The starting design is a nanobody that sits against a largely helical face of R00410, an uncharacterized HTH-type transcriptional regulator from Rhizobium meliloti. All structures and binding effects described here, however believable, are computed rather than measured.

Target sequence: MIENKKKPNPIDIHVGSRIRLRRTMLGMSQEKLGESLGITFQQIQKYEKGTNRVGASRLQNISQILNVPVSFFFEDAPGDGGGTGPGMAEASSSNYVVDFLSSSEGLQLNRAFVKISDPKVRRKLVDLVKALAAEAESE

Starting design: EVQLVESGGGLVQPGRSLTLSCAASGSITEDNIMGWYRQAPGKQRELVAAILRRASIYADSVKGRFTISRDNAKNSIYLQMNSLRPEDTALYYCARAKGDYWSAFYWGQGTQVTVSS

Co-folded model of the target and the binder:
């Protein structure tokens, strides 16, 4: 019996689209992105089509590899004016990264960071956070 | 086997607007990445804007001034360029990603945009 395919969530389609756009503009194959994450390119394909949701820790790793802030993946997300109102689980579009990093989720991120013992990966993460802080201050 | 034909380039004064068009000879779908790149003299080709489904991205230097759009019925994409600056002077290329697996592009011939007083 063929299993029913899940209908992708519009937010997951949007996030997947932005991952694919950024990866492709960097000239990176799905296979190389999967290799960097320790997963198959088929899993990358599912993320990019929105049929598999990207977890928060995985999305952070993707943001590091693709050299964009996590907020990049949620820009102009269609759920901003969705049926339950803007700011459900996805919050309003522009401030959810700050809330994510400065709340209990920020503590979860720090806990995950401690588990990253590779100093090269840590340095790239710190550089990314510094760049985000500088851009947030605006001119 | 995909041909991309750009048009709409020209000489314009700073602060003015220009619209670039790109018609594709092959069928394009919402699942094809389409985009605009530019190359100024002595520089490497750089992303200007790209679109996939309803999502779009822009280079930081053009965000807020340029808008990419798609018309699937006409098999075309457009780049609306507002508030042009001399730094926007470049040869502008339409691009289409060849597939999902390898990040390669079909390229057009380019259309020259020159912003000069």
């Amino acid at each position: 019996m063929i299993e029913n395919k899940k209908k992708p969530n519009p937010i997951d389609i949007h996030v997947g689209s932005r991952i694919r756009l950024r990866r492709t503009m960097l000239g990176m194959s799905q296979e190389k992105l999967g290799e960097s994450l320790g997963i198959t390119f088929q899993q990358i394909q599912k993320y990019e089509k929105g049929t598999n949701r990207v977890g928060a820790s995985r999305l952070q790793n993707i943001s590091q590899i693709l050299n964009v802030p996590v907020s990049f993946f949620f820009e102009d997300a269609p759920g901003d004016g969705g049926g339950t109102g803007p700011g459900m689980a996805e919050a309003s579009s522009s401030n959810y990264v700050v809330d994510f990093l400065s709340s209990s989720e920020g503590l979860q991120l720090n806990r995950a960071f401690v588990k990253i013992s590779d100093p090269k990966v840590r340095r790239k993460l710190v550089d990314l956070v510094k760049a985000l802080a500088a851009e947030a201050e605006s001119e | 086997e995909v041909q991309l034909v750009e048009s709409g380039g020209g000489l314009v004064q700073p602060g003015r607007s220009l619209t670039l068009s790109c018609a594709a000879s092959g069928s394009i779908t919402e699942d094809n990445i389409m985009g605009w790149y530019r190359q100024a003299p002595g520089k490497q080709r750089e992303l200007v804007a790209a679109i996939l489904r309803r999502a779009s991205i822009y280079a930081d230097s053009v965000k807020g001034r340029f808008t990419i759009s798609r018309d699937n019925a006409k098999n075309s994409i457009y780049l609306q360029m507002n508030s042009l600056r001399p730094e926007d002077t470049a040869l502008y290329y339409c691009a289409r990603a060849k597939g999902d697996y390898w990040s390669a592009f079909y390229w057009g011939q380019g259309t020259q945009v020159t912003v000069s007083s």

Residues are numbered sequentially along each chain, not by an antibody scheme. In the binder's CDR1, Ile33 rests on target Arg20, Leu21 and Thr24. In CDR2, Leu52 and Ile57 cover a patch that includes target Leu21, Met25 and Phe72, with Arg53 and Ser56 making hydrogen bonds nearby. In CDR3, Asp100 forms a salt bridge with target Arg20, while Tyr101, Trp102, Ser103 and Phe105 lie along the adjoining surface. Each trial is made from, and compared with, the best design so far, called the working design.

Trial 1. What happens on changing binder Tyr101 to Trp, in CDR3?

Prediction: The variant scores far below the starting design. Tyrosine hydrogen-bonds to target Glu31 and leans on Phe41. Tryptophan is larger and lacks the hydroxyl, so it may fit poorly, but the variant cannot be placed reliably enough to tell. Tyr101 stays.

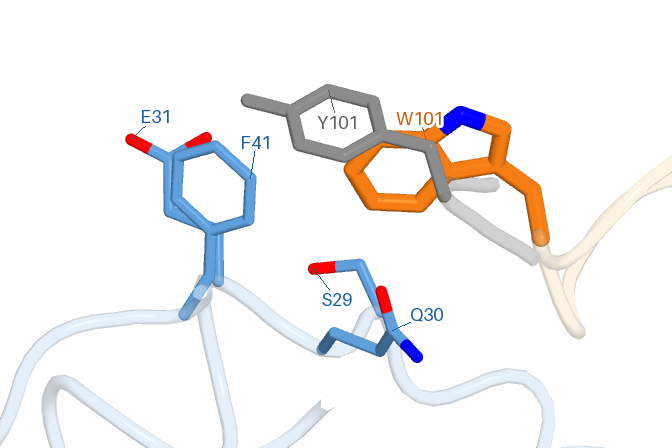
Tyr101 to Trp, overlaid on the earlier pose, with the old side chain gray, the new one orange, and target Ser29, Gln30, Glu31 and Phe41 blue. The close-ups each come from a single predicted structure, whose polar contacts are dashed; a bond that most other predictions lack is treated as absent in the text.

Trial 2. How does the design respond to Ala55 to Lys, in CDR2?

Prediction: Predicted affinity decreases sharply. The small alanine just grazes target His14, Ser17, Arg18 and Leu21. The lysine variant has no dependable pose, so crowding and repulsion from Arg18 are only possible explanations. Ala55 is kept.

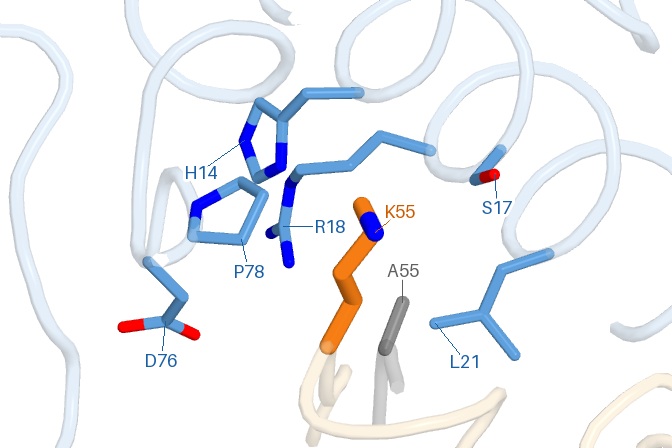
Ala55 to Lys, near target His14, Ser17, Arg18 and Leu21.

Trial 3. What comes of combining Ile33 to Glu in CDR1 with Tyr101 to Gln and Phe105 to Arg in CDR3?

Prediction: The modelled interface improves, and all three changes enter the working design. Glu33 keeps isoleucine's packing against target Leu21 and Thr24, and adds a salt bridge to Arg20 and a hydrogen bond to Thr24. Gln101 gives up tyrosine's contacts with target Glu31 and Phe41, and Arg105 only brushes Thr24, where phenylalanine lay against Thr24 and Met25. Binder Asp100 also gains a salt bridge to target Lys49. The new charge pairs are a plausible source of the gain, but this trial cannot credit any single change.

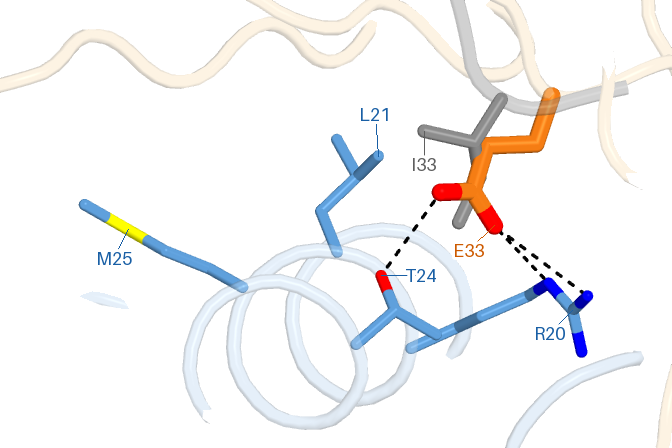
Ile33 to Glu, with target Arg20, Leu21, Thr24 and Met25.

Trial 4. What does Gln101 to Tyr do in this new setting?

Prediction: Predicted affinity is about the same. Glutamine has only a glancing contact with target Arg20, and tyrosine is similarly loose against Gln30, Glu31 and Gln45. Although binder Asp100 gains packing against target Lys49, neither residue at 101 seems to contribute much here. Gln101 remains.

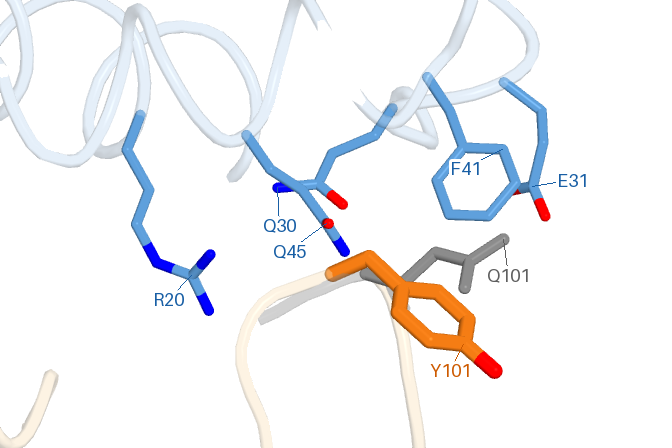
Gln101 to Tyr, among target Arg20, Gln30, Glu31, Phe41 and Gln45.

Trial 5. And Gln101 to Asn, a shorter amide?

Prediction: The variant scores about level with the working design, which is kept. Asparagine makes no lasting contact with the target, but glutamine's light touch on Arg20 probably leaves little to lose.

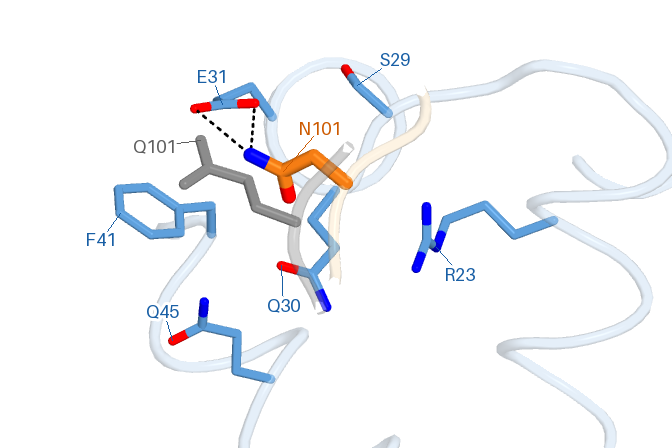
Gln101 to Asn, with target residues including Arg23, Gln30 and Phe41.

Trial 6. What follows from Arg53 to Leu, in CDR2?

Prediction: Predicted affinity is lower. Arginine hydrogen-bonds to target Ser17 and to the backbone of Glu48. Leucine's side chain can make neither bond and merely skims Ile13 and Ser17, which suggests that this spot calls for reach and hydrogen-bond donors. Arg53 stays.

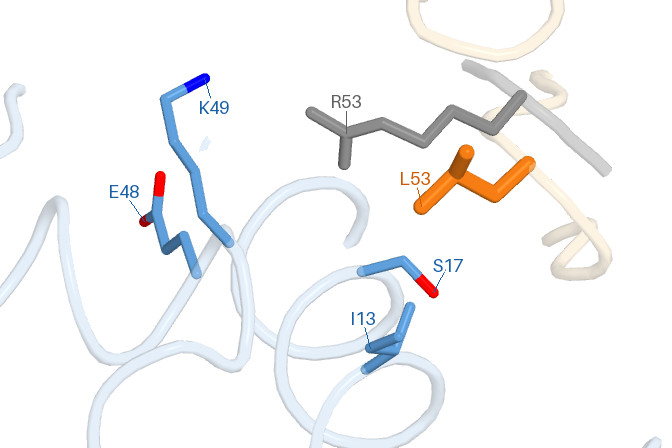
Arg53 to Leu, beside target Ile13, Ser17, Glu48 and Lys49.

Trial 7. How does Ile57 to Phe, also in CDR2, fare?

Prediction: The modelled interface deteriorates greatly. Isoleucine nestles against target Leu21, Arg22, Met25 and Phe72, whereas phenylalanine keeps only Met25 and Phe72. Both side chains are hydrophobic, so shape is the likely difference: a flat ring seems unable to settle where the branched chain does. Ile57 is retained.

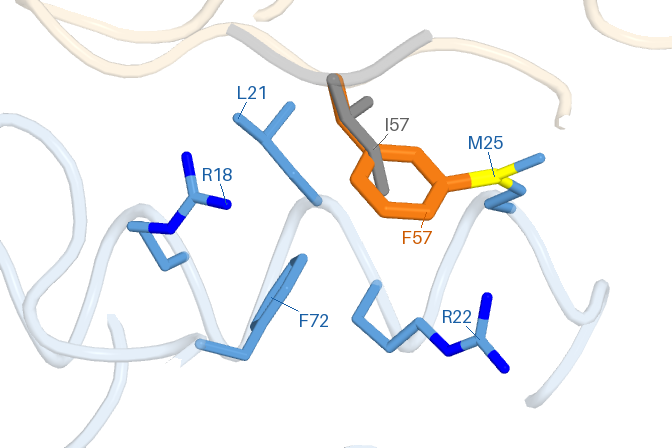
Ile57 to Phe, with target Arg18, Leu21, Arg22, Met25 and Phe72.

Trial 8. What is the effect of Trp102 to Gly, in CDR3?

Prediction: Predicted affinity increases, and Gly102 joins the working design. Tryptophan rests on target Ser29, while glycine has no persistent contact, so the contacts alone do not explain the gain. Shedding a bulky ring and freeing the backbone may let the rest of the loop sit more comfortably.

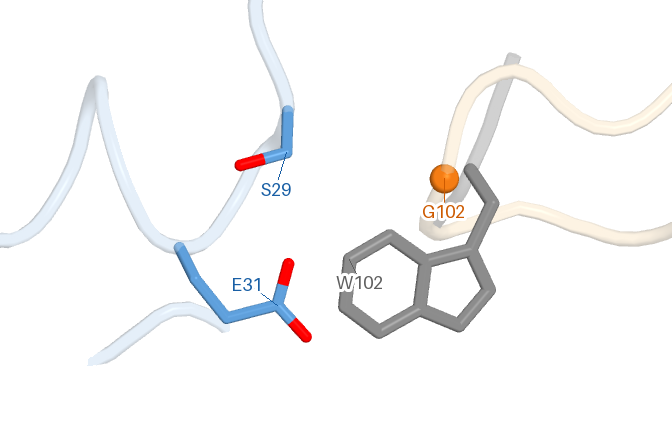
Trp102 to Gly, near target Ser29 and Glu31.

Trial 9. What about Ser56 to Trp, in CDR2?

Prediction: This variant scores below the working design. The backbone hydrogen bond to target Arg18 survives, and tryptophan adds packing against Asp76. The contacts give no clear reason for the loss, though a large nonpolar ring may be a poor neighbour for a charged loop residue. Ser56 stays.

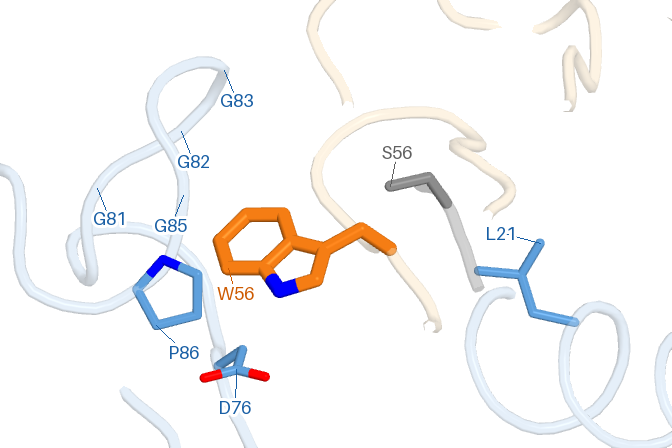
Ser56 to Trp, with target residues including Leu21, Asp76 and Pro86.

Trial 10. With Gly102 in place, what does Gln101 to Tyr do?

Prediction: Predicted affinity is essentially unchanged. Glutamine now lies against target Phe41, and tyrosine reaches both Phe41 and Gln45. Binder Arg53 and Asp100 gain packing on target Ile13 and Lys49 respectively, but binder Glu33 loses its hold on target Thr24. The gains and losses may cancel, and Gln101 remains.

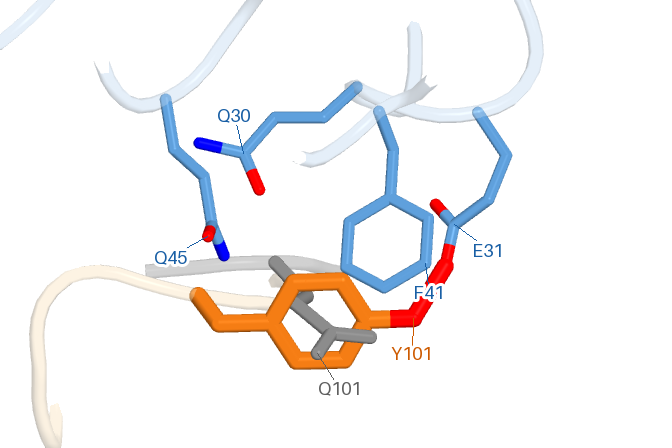
Gln101 to Tyr, beside target Gln30, Glu31, Phe41 and Gln45.

Trial 11. How does Gly99 to His, in CDR3, compare?

Prediction: The modelled interface is about as good as before. Glycine's backbone hydrogen bond to target Arg20 gives way to a faint contact, while the backbone of binder Gln101 gains a bond to target Arg23. One bond may make up for the other. Gly99 is kept.

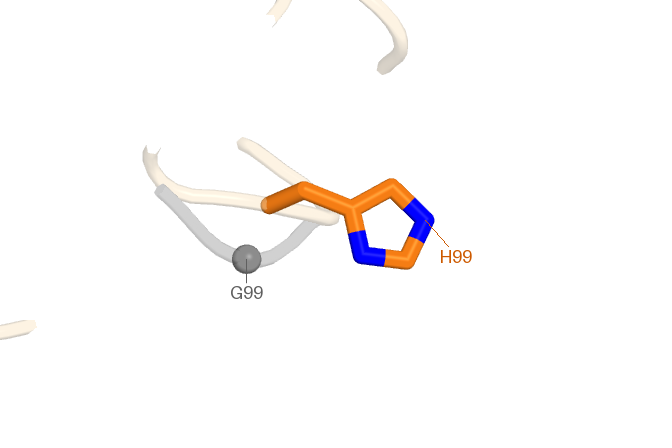
Gly99 to His, with the earlier binder overlaid on the new pose and no target residue near enough to draw.

Trial 12. What happens with Arg105 to Phe, the starting residue at this CDR3 position?

Prediction: Predicted affinity is higher, and Phe105 is carried forward. Either side chain only grazes target Thr24, and the contact differences lie elsewhere. The backbones of binder Gln101 and Gly102 gain hydrogen bonds to target Arg23, and binder Ser103 bonds to the backbone of target Gly27, although binder Ile57 slips off target Arg22. Phenylalanine may act indirectly, by seating the loop or by removing a positive charge near an arginine-rich helix.

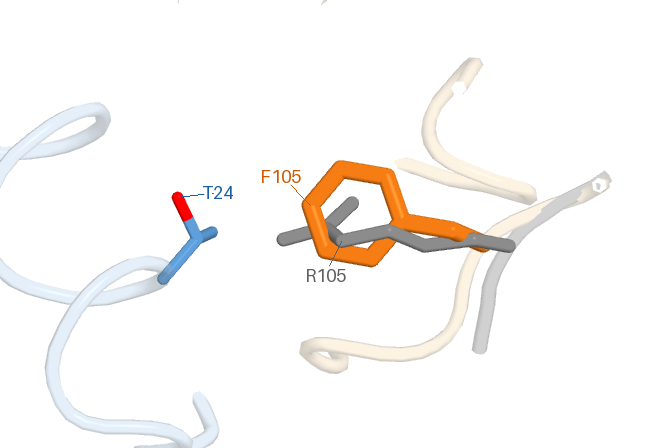
Arg105 to Phe near target Thr24, with the earlier binder overlaid on the new pose.

Trial 13. What does Gly99 to Glu bring?

Prediction: The variant scores roughly even with the working design. Glutamate finds no stable partner, and glycine's backbone bond to target Arg20 is gone. Binder Asp100 also loses its salt bridge to Arg20 and its backbone bonds to target Arg23 and Gln30. The contacts do not explain why this costs so little. Gly99 stays.

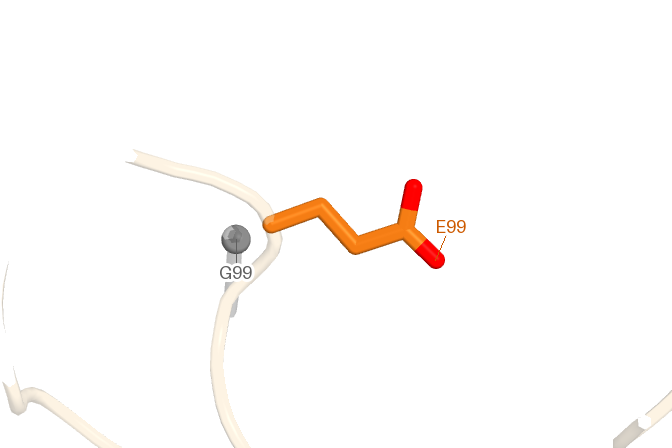
Gly99 to Glu, with no target residue close enough to be shown.

Trial 14. With both Gly102 and Phe105 present, how does Gln101 to Tyr fare?

Prediction: Predicted affinity decreases. Glutamine now fits against target Gln30 and Phe41, and its backbone hydrogen-bonds to Arg23 and to the backbone of Gln30. Tyrosine contacts Gln30 and Gln45 but makes neither bond, and a new backbone bond from binder Asp100 to target Arg20 apparently does not compensate. A previously neutral change seems to become costly once the loop is closely engaged. Gln101 is retained.

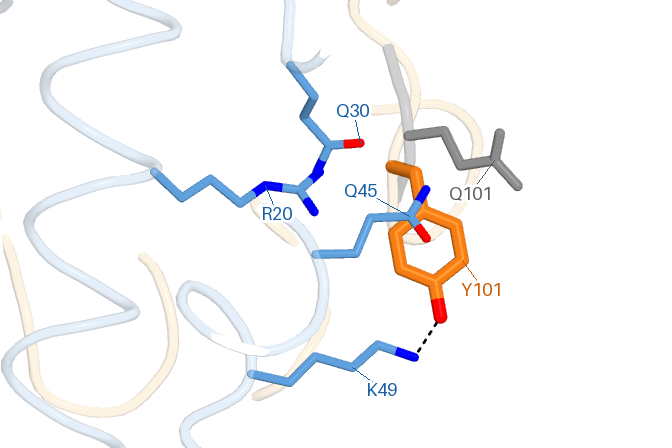
Gln101 to Tyr near target Arg20, Gln30, Gln45 and Lys49, with the earlier binder overlaid on the new pose.

Trial 15. What results from Asp100 to Tyr, in CDR3?

Prediction: The modelled interface deteriorates. Aspartate forms salt bridges with target Arg20 and Lys49, plus backbone bonds to Arg23 and Gln30. Tyrosine makes backbone bonds to Arg20 and Gln30 and rests on Gln45, while binder Gln101 loses its packing against Gln30. The missing negative charge between two basic residues is the likeliest cause. Asp100 stays.

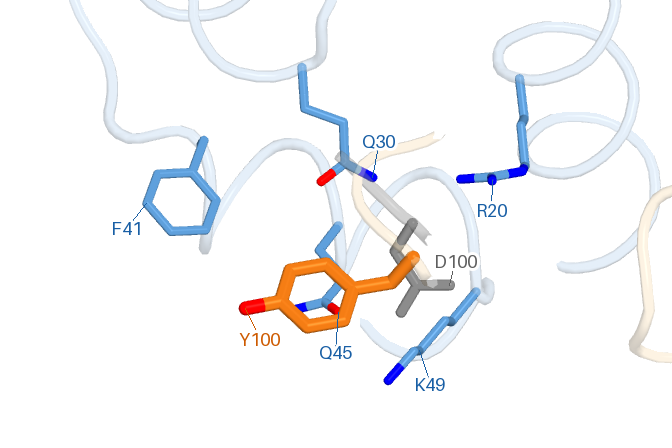
Asp100 to Tyr, among target Arg20, Gln30, Phe41, Gln45 and Lys49.

Trial 16. How does the design take Leu52 to Asn, in CDR2?

Prediction: Predicted affinity is much lower. Leucine lies across target Ser17, Arg20 and Leu21. Asparagine keeps Leu21 and bonds to the backbone of Ser17, but binder Arg53 loses its hydrogen bonds, as does binder Glu33 to target Thr24. New contacts, from Glu33 to target Arg20 and from framework Tyr37 to target Met25, do not offset this. Leucine's nonpolar bulk probably both covers the helix and aligns its neighbours. Leu52 is kept.

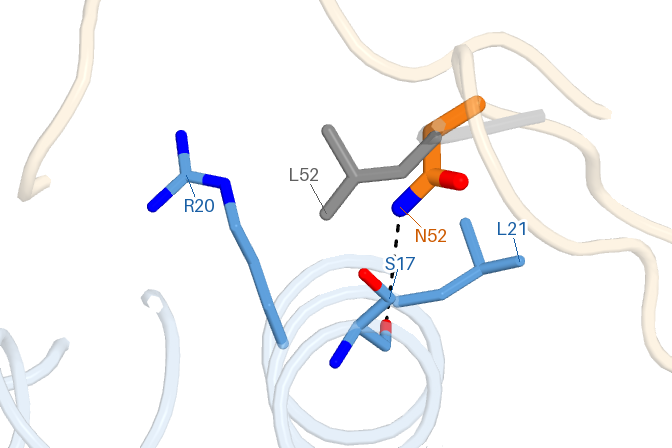
Leu52 to Asn, against target Ser17, Arg20 and Leu21.

Trial 17. What does Gly102 to Trp do in the present loop?

Prediction: It scores below the working design. Tryptophan regains its contact with target Ser29, and some contacts appear elsewhere, including binder Ile57 on target Arg22. However, binder positions 101 and 102 lose their backbone bonds to target Arg23, and Ser103 loses its bond to target Gly27. As in trial 8, the ring seems to hinder the loop's fit. Gly102 remains.

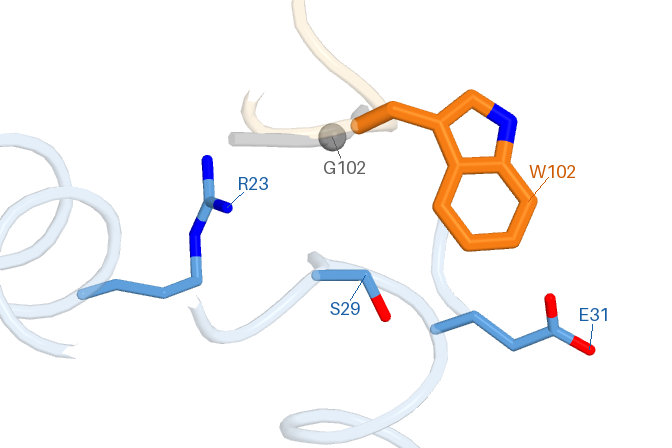
Gly102 to Trp, with target Arg23, Ser29 and Glu31.

Trial 18. What is the effect of Ile51 to Phe, in CDR2?

Prediction: Predicted affinity decreases steeply. Isoleucine makes only marginal contact with target Leu21, and the variant gives no trustworthy pose to explain the loss. This position usually points into a nanobody's core, so a larger ring might distort CDR2. Ile51 stays.

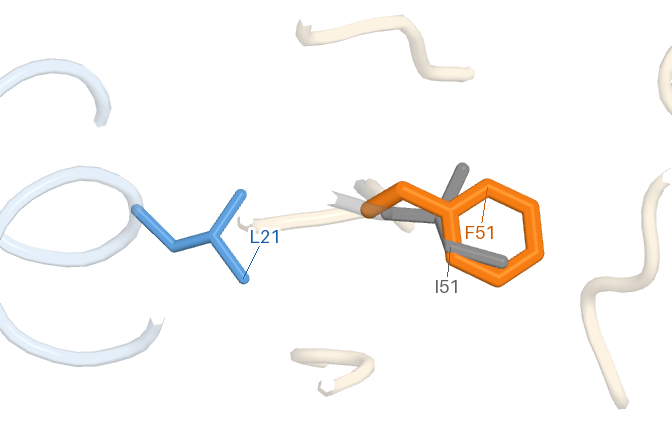
Ile51 to Phe, overlaid on the earlier pose near target Leu21.

The best design overall is the one from trial 12. It scores far above the start and its interface is modelled with confidence. It carries Ile33 to Glu, Tyr101 to Gln and Trp102 to Gly, with Phe105 back as it began.

Final design: EVQLVESGGGLVQPGRSLTLSCAASGSITEDNEMGWYRQAPGKQRELVAAILRRASIYADSVKGRFTISRDNAKNSIYLQMNSLRPEDTALYYCARAKGDQGSAFYWGQGTQVTVSS

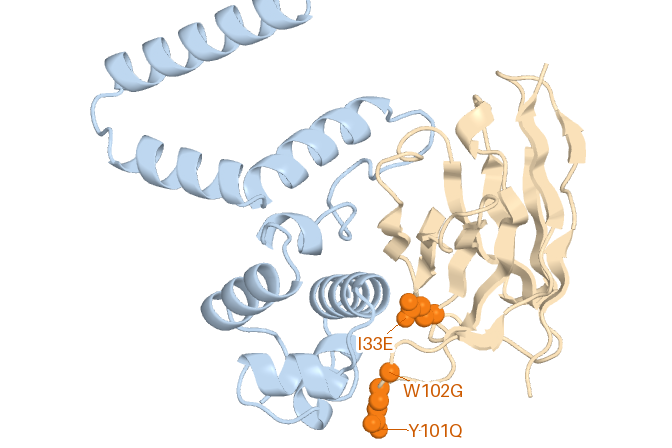
The whole final complex, with the target pale blue, the binder pale orange and the side chains that differ from the start as orange spheres.

Against this target, the predictions favor branched, nonpolar side chains over the patch formed by Leu21, Met25 and Phe72. Binder Leu52 and Ile57 supply them, with framework Leu47 alongside. A polar residue at 52 or an aromatic ring at 57 is heavily penalized.

Around that patch, they favor matched charges and hydrogen bonds. Binder Asp100 pairs with target Arg20 and Lys49, and the long donor Arg53 reaches target Ser17 and the backbone of Glu48. Binder Glu33 also pairs with Arg20, though its contribution is never tested alone. In CDR3, the preferred combination is Gln101, Gly102 and Phe105, which appears to let the loop's backbone bond to target Arg23 and Gln30. Binder position 99 tolerates both His and Glu.

The predictions disfavor the bulkier residues tried at binder positions 51, 55, 56 and 102, and tyrosine at 100 or 101 once CDR3 is seated. Overall, they reward a snug hydrophobic centre, acidic partners for the target's basic residues, and a CDR3 whose backbone can lie close to the surface.